# A nanobody against the helical face of an actinomycete Dps-family protein

An asparagine on one of the target's helices lay at the heart of the site, within reach of all three binding loops (CDRs) of the starting nanobody. The target was a DNA-binding ferritin-like protein of the Dps family from Actinomycetes, possibly a single domain of it.

Target sequence: MAISISDITTKLIGDKKRWRAYKARTASLPTSHRTAVDGIERYLMYTGPSDGDQLMRMLNDLADLFEQSAADATSVRTIVGDDPIAFAEDFKANYGLGSWLSKEQQRLVDAIDEADREQGN

Starting nanobody: EVQLVESGGGLVQPGGSLRLSCAASGFTFGITAMSWVRQAPGKGLEWVATIYFLRGETDYVDSVKGRFTISRDNAKKSLYLQMNSLRAEDTAVYYCAKGPGAVGDSGSRGQGTLVTVSS

Computed backbone of the complex, before any changes:
């Protein structure tokens, strides 16, 4: 049985208020832009970050990008180009574990510094 | 393939200014967060600044706030670092890097440009 978008939203986001606000934004796009966002959103939901805050940040940035494009009358092909997978991967790469890894690295450094102080150093 | 080419480094006295440039290709620059990182002689990489692709959002390491300004020109696929009030501690090789702010991802940065701040 394939995992659904509803399962992903429940598991990762929890608070459906953010999700519903995002869906209201994308539903208000012109048809061509909404079709593109729906396709990109699906790709990102299945392949993107497992952190719900990062996922919602990414999706709201996607909505910002396509809302601006619609306001500017910029075509979907102009935004996405000829390789939508490369576009989605480049977009997704802005969101990830970088800050989490740096935070965990700093916690380790702090823990060892504290242990060293406890030994009189 | 991703290519990042830094330029604009040189020798400058304390209190002076330099403007670094980075030419980018091989990825979708206009939707990619971009960073400057630097490596002082004999030291590890230090993150300097990041510019995001939406809303003009930027972030800086504390030691350069108020002195350095990151900017971008998406039409030219170019990233910039305006460095003012330079100090000896700013001496380093400066690298342009694809992506937001984390030090340690060496797979997506250029060859660097040397900045020497010396009397």
């Amino acid at each position: 049985m394939a995992i659904s978008i509803s399962d992903i939203t429940t598991k990762l986001i929890g608070d459906k208020k953010r999700w519903r606000a995002y869906k209201a934004r994308t539903a208000s796009l012109p048809t061509s832009h909404r079709t593109a966002v729906d396709g990109i959103e699906r790709y990102l939901m299945y392949t993107g970050p497992s952190d719900g805050d990062q996922l919602m940040r990414m999706l709201n940035d996607l909505a910002d990008l396509f809302e601006q494009s619609a306001a500017d009358a910029t075509s979907v092909r102009t935004i996405v180009g000829d390789d939508p997978i490369a576009f989605a991967e480049d977009f997704k790469a802005n969101y990830g574990l970088g800050s989490w890894l740096s935070k965990e690295q700093q916690r380790l450094v702090d823990a060892i510094d504290e242990a060293d102080r406890e030994q009189g150093n | 393939e991703v290519q990042l080419v830094e330029s604009g480094g040189g020798l400058v006295q304390p209190g002076g200014s330099l403007r670094l440039s980075c030419a980018a290709s091989g990825f979708t620059f206009g939707i990619t967060a971009m960073s400057w990182v630097r490596q002082a002689p004999g030291k590890g990489l230090e993150w300097v600044a990041t510019i995001y692709f939406l809303r003009g959002e930027t972030d800086y390491v504390d030691s350069v706030k108020g002195r350095f300004t990151i900017s971008r020109d998406n039409a030219k696929k170019s990233l910039y670092l305006q460095m003012n009030s330079l100090r000896a501690e700013d001496t380093a090789v400066y690298y342009c890097a694809k992506g937001p702010g984390a030090v340690g991802d060496s797979g997506s940065r250029g060859q660097g440009t040397l900045v020497t701040v010396s009397s």

All structures and outcomes came from computational prediction, and none was checked by experiment. Residues are numbered sequentially along each chain, without an antibody numbering scheme. Each trial was made on, and compared with, the best design so far, called the working design.

## CDR1 and the hydrophobic patch

Trial 1 combined Ile31Asn and Thr32Glu. The binder's Ile31 had rested against target Leu65, Phe87, Asp90 and Phe91, with a backbone hydrogen bond to Asn94, while its neighbour Thr32 only grazed Asp90 and Asn94. Predicted affinity fell sharply, and the variant could not be placed reliably. A polar amide on a hydrophobic patch and a new acid near target Asp90 were both plausible causes.

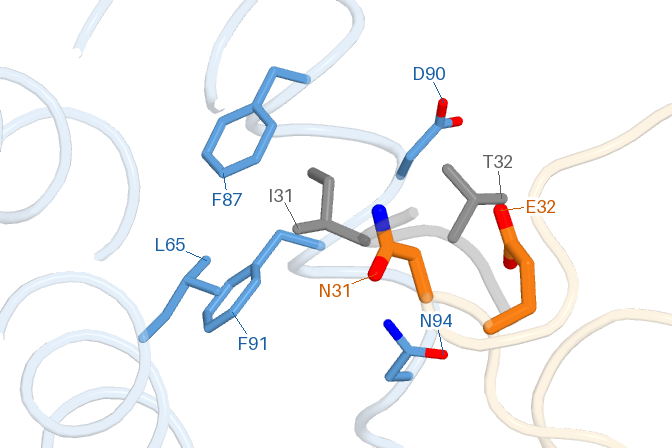
Ile31Asn and Thr32Glu, with old side chains in gray, new ones in orange, and target Leu65, Phe87, Asp90, Phe91 and Asn94 in blue. Throughout, dashed lines are the polar contacts of just the one model drawn; the text counts only contacts that most of the models share.

In trial 2, Ile31Phe alone put an aromatic ring in place of the isoleucine on that patch. The variant was expected to be a much weaker binder. No dependable binding mode emerged, which suggested that hydrophobicity was not enough and that size or shape also mattered here.

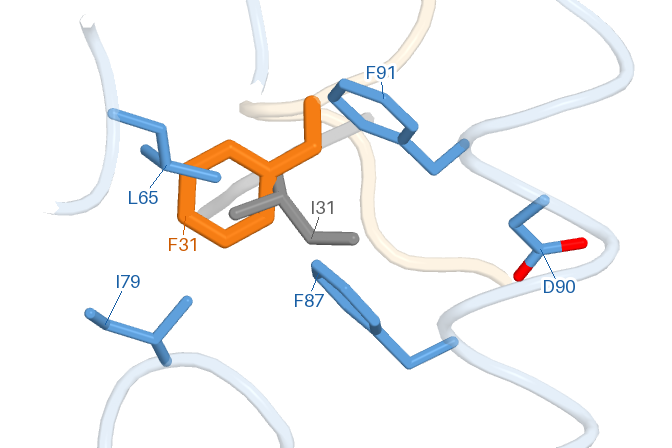
Ile31Phe beside target Leu65, Ile79, Phe87, Asp90 and Phe91.

## CDR2 and the CDR3 margin

Trial 3 paired Phe53Tyr in CDR2 with Ala102Ser in CDR3. The phenylalanine had packed against target Phe91 and Asn94, and the alanine had brushed target Ser102. Computed binding went down. The tyrosine kept the packing and added a hydrogen bond to target Tyr95, while the new serine just reached target Gln105. Partly burying a hydroxyl may have cost more than the bond returned, although neither mutation was tested alone.

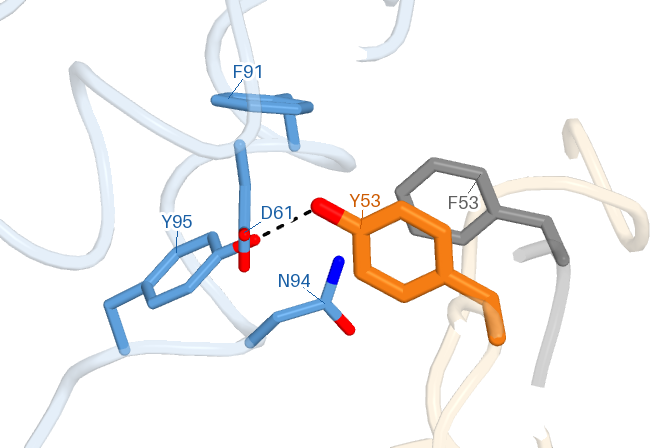
Phe53Tyr among target Asp61, Phe91, Asn94 and Tyr95.

Gly107Ala, in trial 4, altered a CDR3 residue that had no persistent contact with the target. Predicted affinity was essentially unchanged, and the mutation was not kept. The binder's Val103 gained packing against target Gln105, but the alanine itself stayed clear of the interface, which probably explained its neutrality.

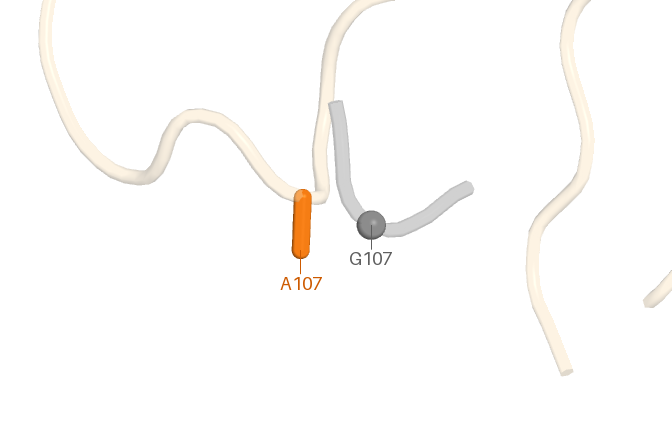
Gly107Ala, with no target residue near enough to be drawn.

Trial 5 introduced Leu54Val, shortening a CDR2 side chain that had leaned on target Asp61. The result was inferior by the score. Valine touched both Asp61 and Asp64 of the target, so the contacts did not explain the loss.

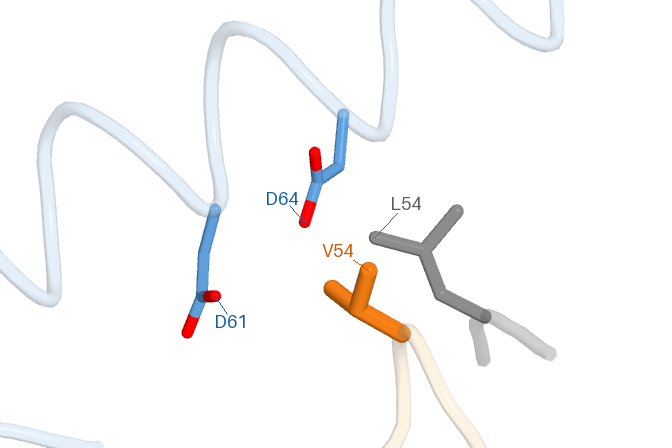
Leu54Val next to target Asp61 and Asp64.

## The loops around target Asp90 and Asn94

Trial 6 made Thr28Asp and Ala102Gln. In CDR1, Thr28 had packed against target Asp90 and hydrogen-bonded to it through both backbone and side chain, whereas the alanine had scarcely met target Ser102. Predicted affinity fell, and the model found no convincing arrangement of the complex. Repulsion between the new aspartate and target Asp90 was a likely reason, though the glutamine may have contributed.

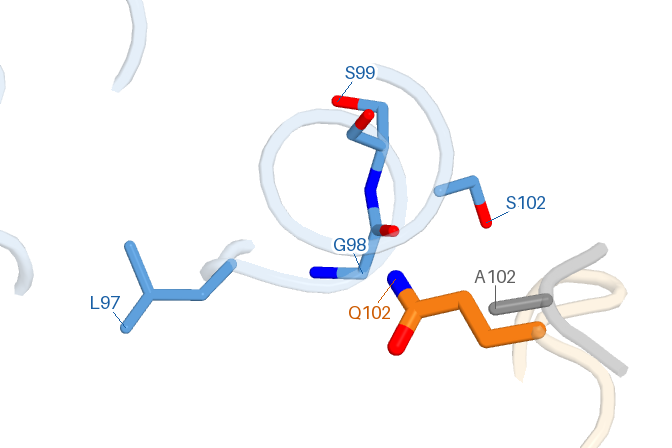
Ala102Gln, with the variant overlaid on the earlier design's pose, near target Leu97, Gly98, Ser99 and Ser102.

In trial 7, Ile31Val and Thr32Ser each removed one carbon, from the residue on the hydrophobic patch and from its neighbour lying loosely by target Asp90 and Asn94. Computed binding went up, and this variant became the working design. Val31 retained packing with target Phe87, Asp90 and Phe91 and the backbone bond to Asn94, but did not pack against Leu65 in this model. The binder's Ser32 remained peripheral. Smaller side chains may have let the loop settle more comfortably, but no new contact accounted for the gain, and neither mutation could be credited alone.

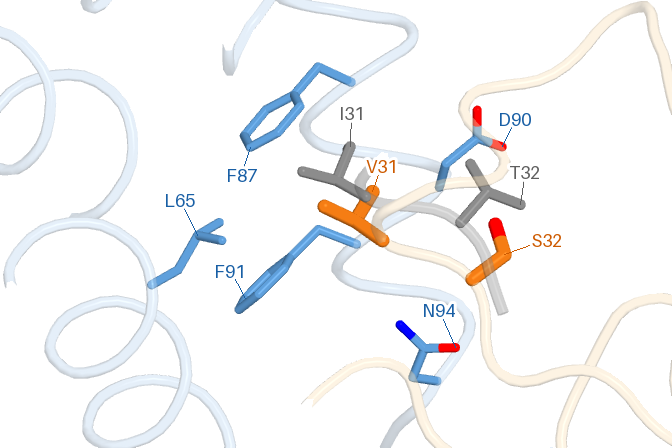
Ile31Val and Thr32Ser facing target Leu65, Phe87, Asp90, Phe91 and Asn94.

Trial 8 joined Phe53Leu to Gly104Leu. In the working design, the ring of Phe53 lay against target Phe91, Asn94 and Tyr95, and the CDR3 glycine skimmed target Ser102 and Gln105. The variant was expected to be a weaker binder. Leu53 kept the contacts with Phe91 and Asn94 but lost Tyr95, while Leu104 reached target Leu97. Together with trial 3, this hinted that a plain phenyl ring best suited this aromatic surface, although both trials carried a second mutation.

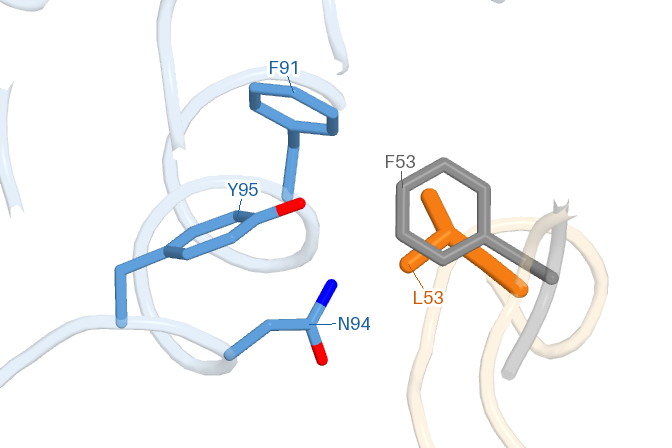
Phe53Leu against target Phe91, Asn94 and Tyr95.

## CDR1 near target Ile79 and Phe87

Trial 9 tested Gly30His at a CDR1 position that had made no lasting contact. Predicted affinity rose, and the histidine was carried forward. It formed a hydrogen bond to the backbone of target Ile79. As the only mutation it accounted for the gain, probably by adding a polar anchor beside the hydrophobic patch.

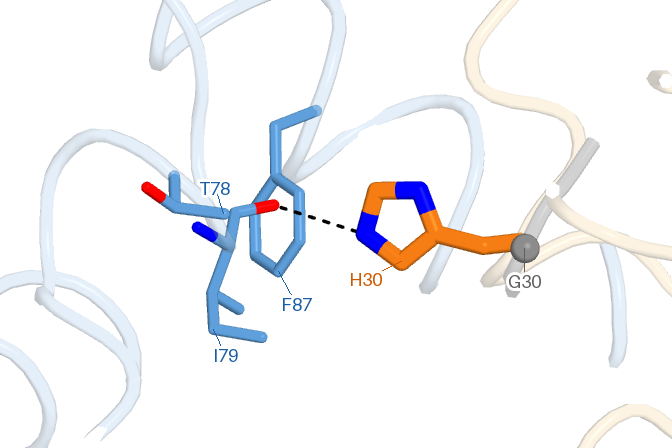
Gly30His near target Thr78, Ile79 and Phe87.

Phe27Arg and Val31Phe were made together in trial 10. The binder's Phe27 had only glanced off target Asp90, while Val31 sat on target Phe87, Asp90 and Phe91. Computed binding went down steeply, with no trustworthy pose. Phenylalanine at position 31 had been damaging on its own in trial 2, so its bulk could have sufficed here, leaving the arginine's effect unknown.

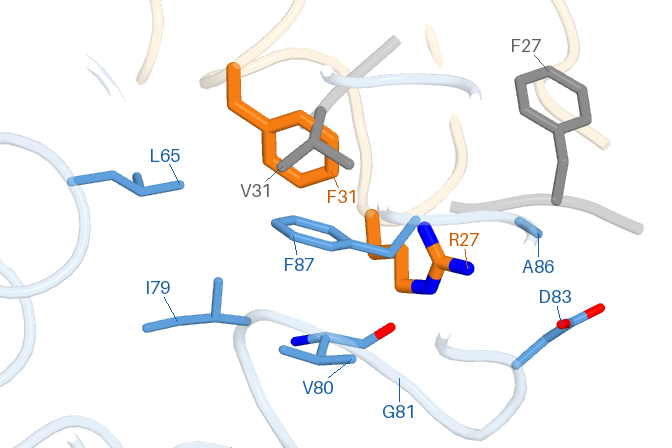
Val31Phe and Phe27Arg with target residues including Leu65, Ile79, Asp83 and Phe87.

Trial 11 combined Val31Thr, which put a hydroxyl in place of a methyl on the patch, with Gly101Tyr, at a CDR3 glycine whose backbone bonded to target Ser102. By the score, the pair was inferior to the working design. Thr31 packed against target Leu65 and Phe87 and kept its backbone bond to Asn94, but gave up Asp90 and Phe91. Tyr101 preserved the bond to Ser102 and lay against target Lys103. Since threonine is about the size of valine, its polarity was a possible cause, as was the bulk of the tyrosine.

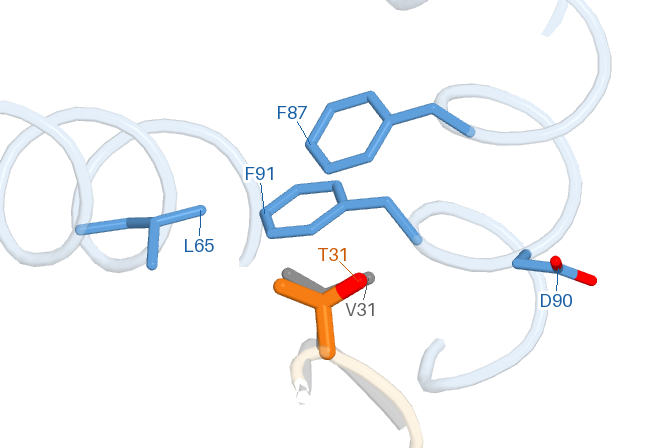
Val31Thr beside target Leu65, Phe87, Asp90 and Phe91.

In trial 12, Phe27Met replaced the ring at the fringe of target Asp90, and His30Pro replaced the histidine bonded to target Ile79. Predicted affinity fell a long way, and the nanobody's position became uncertain. Proline cannot donate the histidine's hydrogen bond and may have distorted CDR1. Losing Phe27, which often supports the fold of this loop, could have added to the damage.

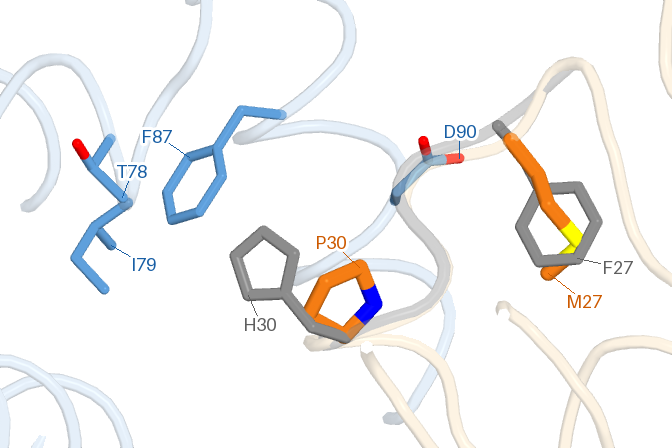
His30Pro and Phe27Met, with the variant overlaid on the earlier design's pose, near target Thr78, Ile79, Phe87 and Asp90.

## CDR1 and CDR3 along target Asn94 to Ser102

Trial 13 introduced Ala33Asp and Gly101Asp at residues that had made backbone hydrogen bonds to target Asn94 and Ser102, respectively. Computed binding stayed about level, and neither mutation was adopted. Asp33 kept its bond and also packed against Asn94. Asp101 lay against target Ser99, Ser102 and Lys103, hydrogen-bonding to Ser102 and the backbone of Ser99. Elsewhere, binder Tyr52 bonded to target Lys103, and binder Asp59 formed a salt bridge with target Arg107. The cost of stripping water from the new carboxylates may have cancelled these gains.

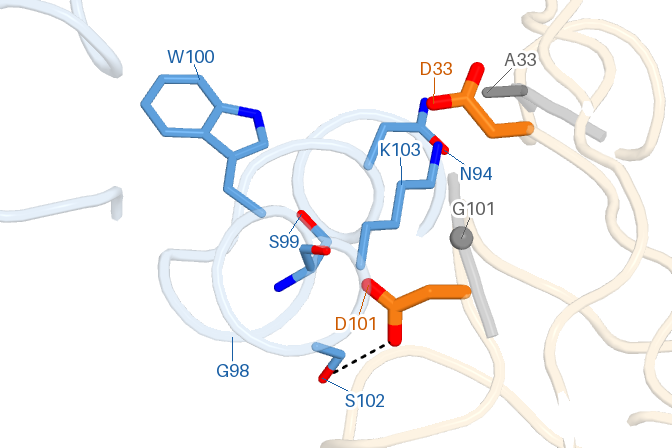
Gly101Asp and Ala33Asp with target Asn94, Gly98, Ser99, Trp100, Ser102 and Lys103.

Trial 14 made Val31Tyr and Gly101Val, changing the valine on the hydrophobic patch and the glycine bonded to target Ser102. This design was expected to be a far weaker binder. Both positions kept their backbone bonds, but Tyr31 packed against target Leu65, Ile79 and Phe87, leaving Asp90 and Phe91, and binder His30 lost its bond to Ile79. The binder's Trp47 and Asp59 met target Ser99, and its Lys43 came near the like charge of target Arg117. The ring probably crowded CDR1, in keeping with the phenylalanine variants, though Val101 could not be excluded as a cause.

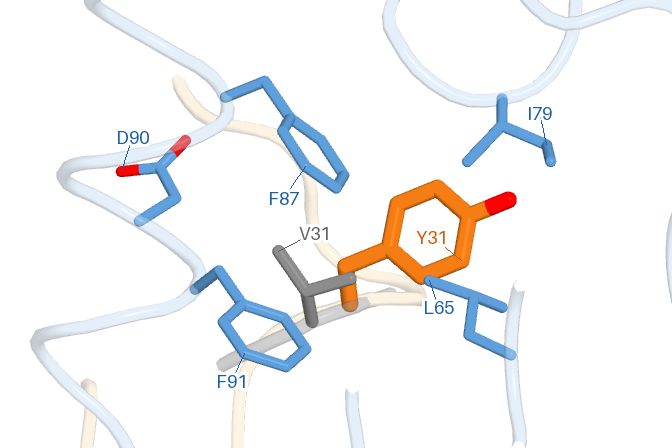
Val31Tyr among target Leu65, Ile79, Phe87, Asp90 and Phe91.

## The acidic flanks of the site

Trial 15 paired Phe27Asn with Leu54Lys. The phenylalanine had lightly touched target Asp90, and the leucine had rested on target Asp61. The variant proved far inferior by the score. Lys54 packed against Asp61 and formed salt bridges with it and target Asp64, while Asn27 grazed target Asp82. The pose shifted, however: binder Arg55 lost its salt bridge to Asp61, and target Asp90 lost both the backbone bond from Thr28 and the packing from Val31. The lysine may have competed with Arg55 for the same acids, or removing Phe27 may have loosened CDR1.

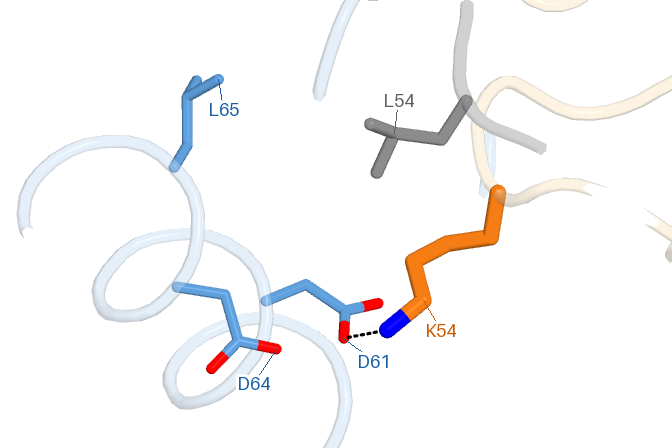
Leu54Lys facing target Asp61, Asp64 and Leu65.

Trial 16 combined Thr28Asn, at the threonine bonded to target Asp90, with Gly101Pro, at the glycine bonded to target Ser102. Predicted affinity rose, and both mutations entered the working design. Asn28 kept the packing and the backbone and side-chain bonds with Asp90 and also reached target Phe87, although binder Val31 no longer packed against Asp90. Pro101 retained the backbone bond to Ser102. The wider reach of a neutral amide, a stiffer CDR3, or both could have produced the gain.

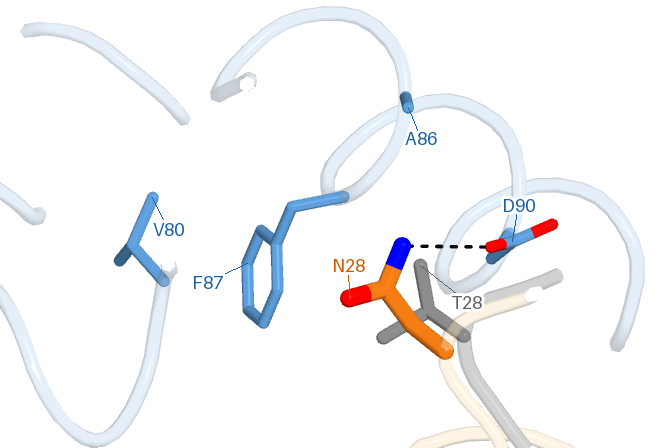
Thr28Asn next to target Val80, Ala86, Phe87 and Asp90.

## The whole interface

The best design overall came from trial 16 and carried Thr28Asn, Gly30His, Ile31Val, Thr32Ser and Gly101Pro. It was far superior to the starting nanobody by the score, and its interface was predicted with moderate confidence.

Final nanobody: EVQLVESGGGLVQPGGSLRLSCAASGFNFHVSAMSWVRQAPGKGLEWVATIYFLRGETDYVDSVKGRFTISRDNAKKSLYLQMNSLRAEDTAVYYCAKGPPAVGDSGSRGQGTLVTVSS

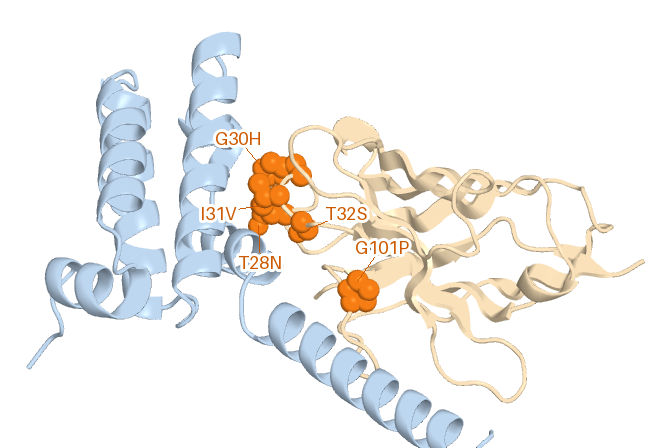
The final complex, with the target in pale blue, the binder in pale orange, and side chains that differ from the start as orange spheres.

The predictions favored a small aliphatic side chain at binder position 31, where valine finally packed against target Leu65, Phe87 and Phe91. Around it, they favored a neutral hydrogen-bonding residue at 28 for target Asp90, a histidine at 30 for the backbone of target Ile79, and a small residue at 32. Target Asn94 was held by the backbone of binder residues 31 and 33 and by packing from Pro100 and Phe53, whose ring also covered target Phe91. The target's acids were met by binder Lys98 at Asp90, and by Arg55 with the neighbouring Leu54 at Asp61 and Asp64, although the two basic residues were never varied. In CDR3, Pro101 and Val103 presented their backbone to target Ser102, and Val103 also engaged target Gln105.

The predictions disfavored aromatic residues at binder position 31 and valine at 54. On the weaker evidence of paired mutations, they also argued against polar residues at 31, an acid at 28, proline at 30, lysine at 54, and replacement of Phe27 or Phe53. Extra hydrogen bonds and salt bridges did not reliably raise predicted affinity, and the favored changes were those that left CDR1 seated on the hydrophobic patch.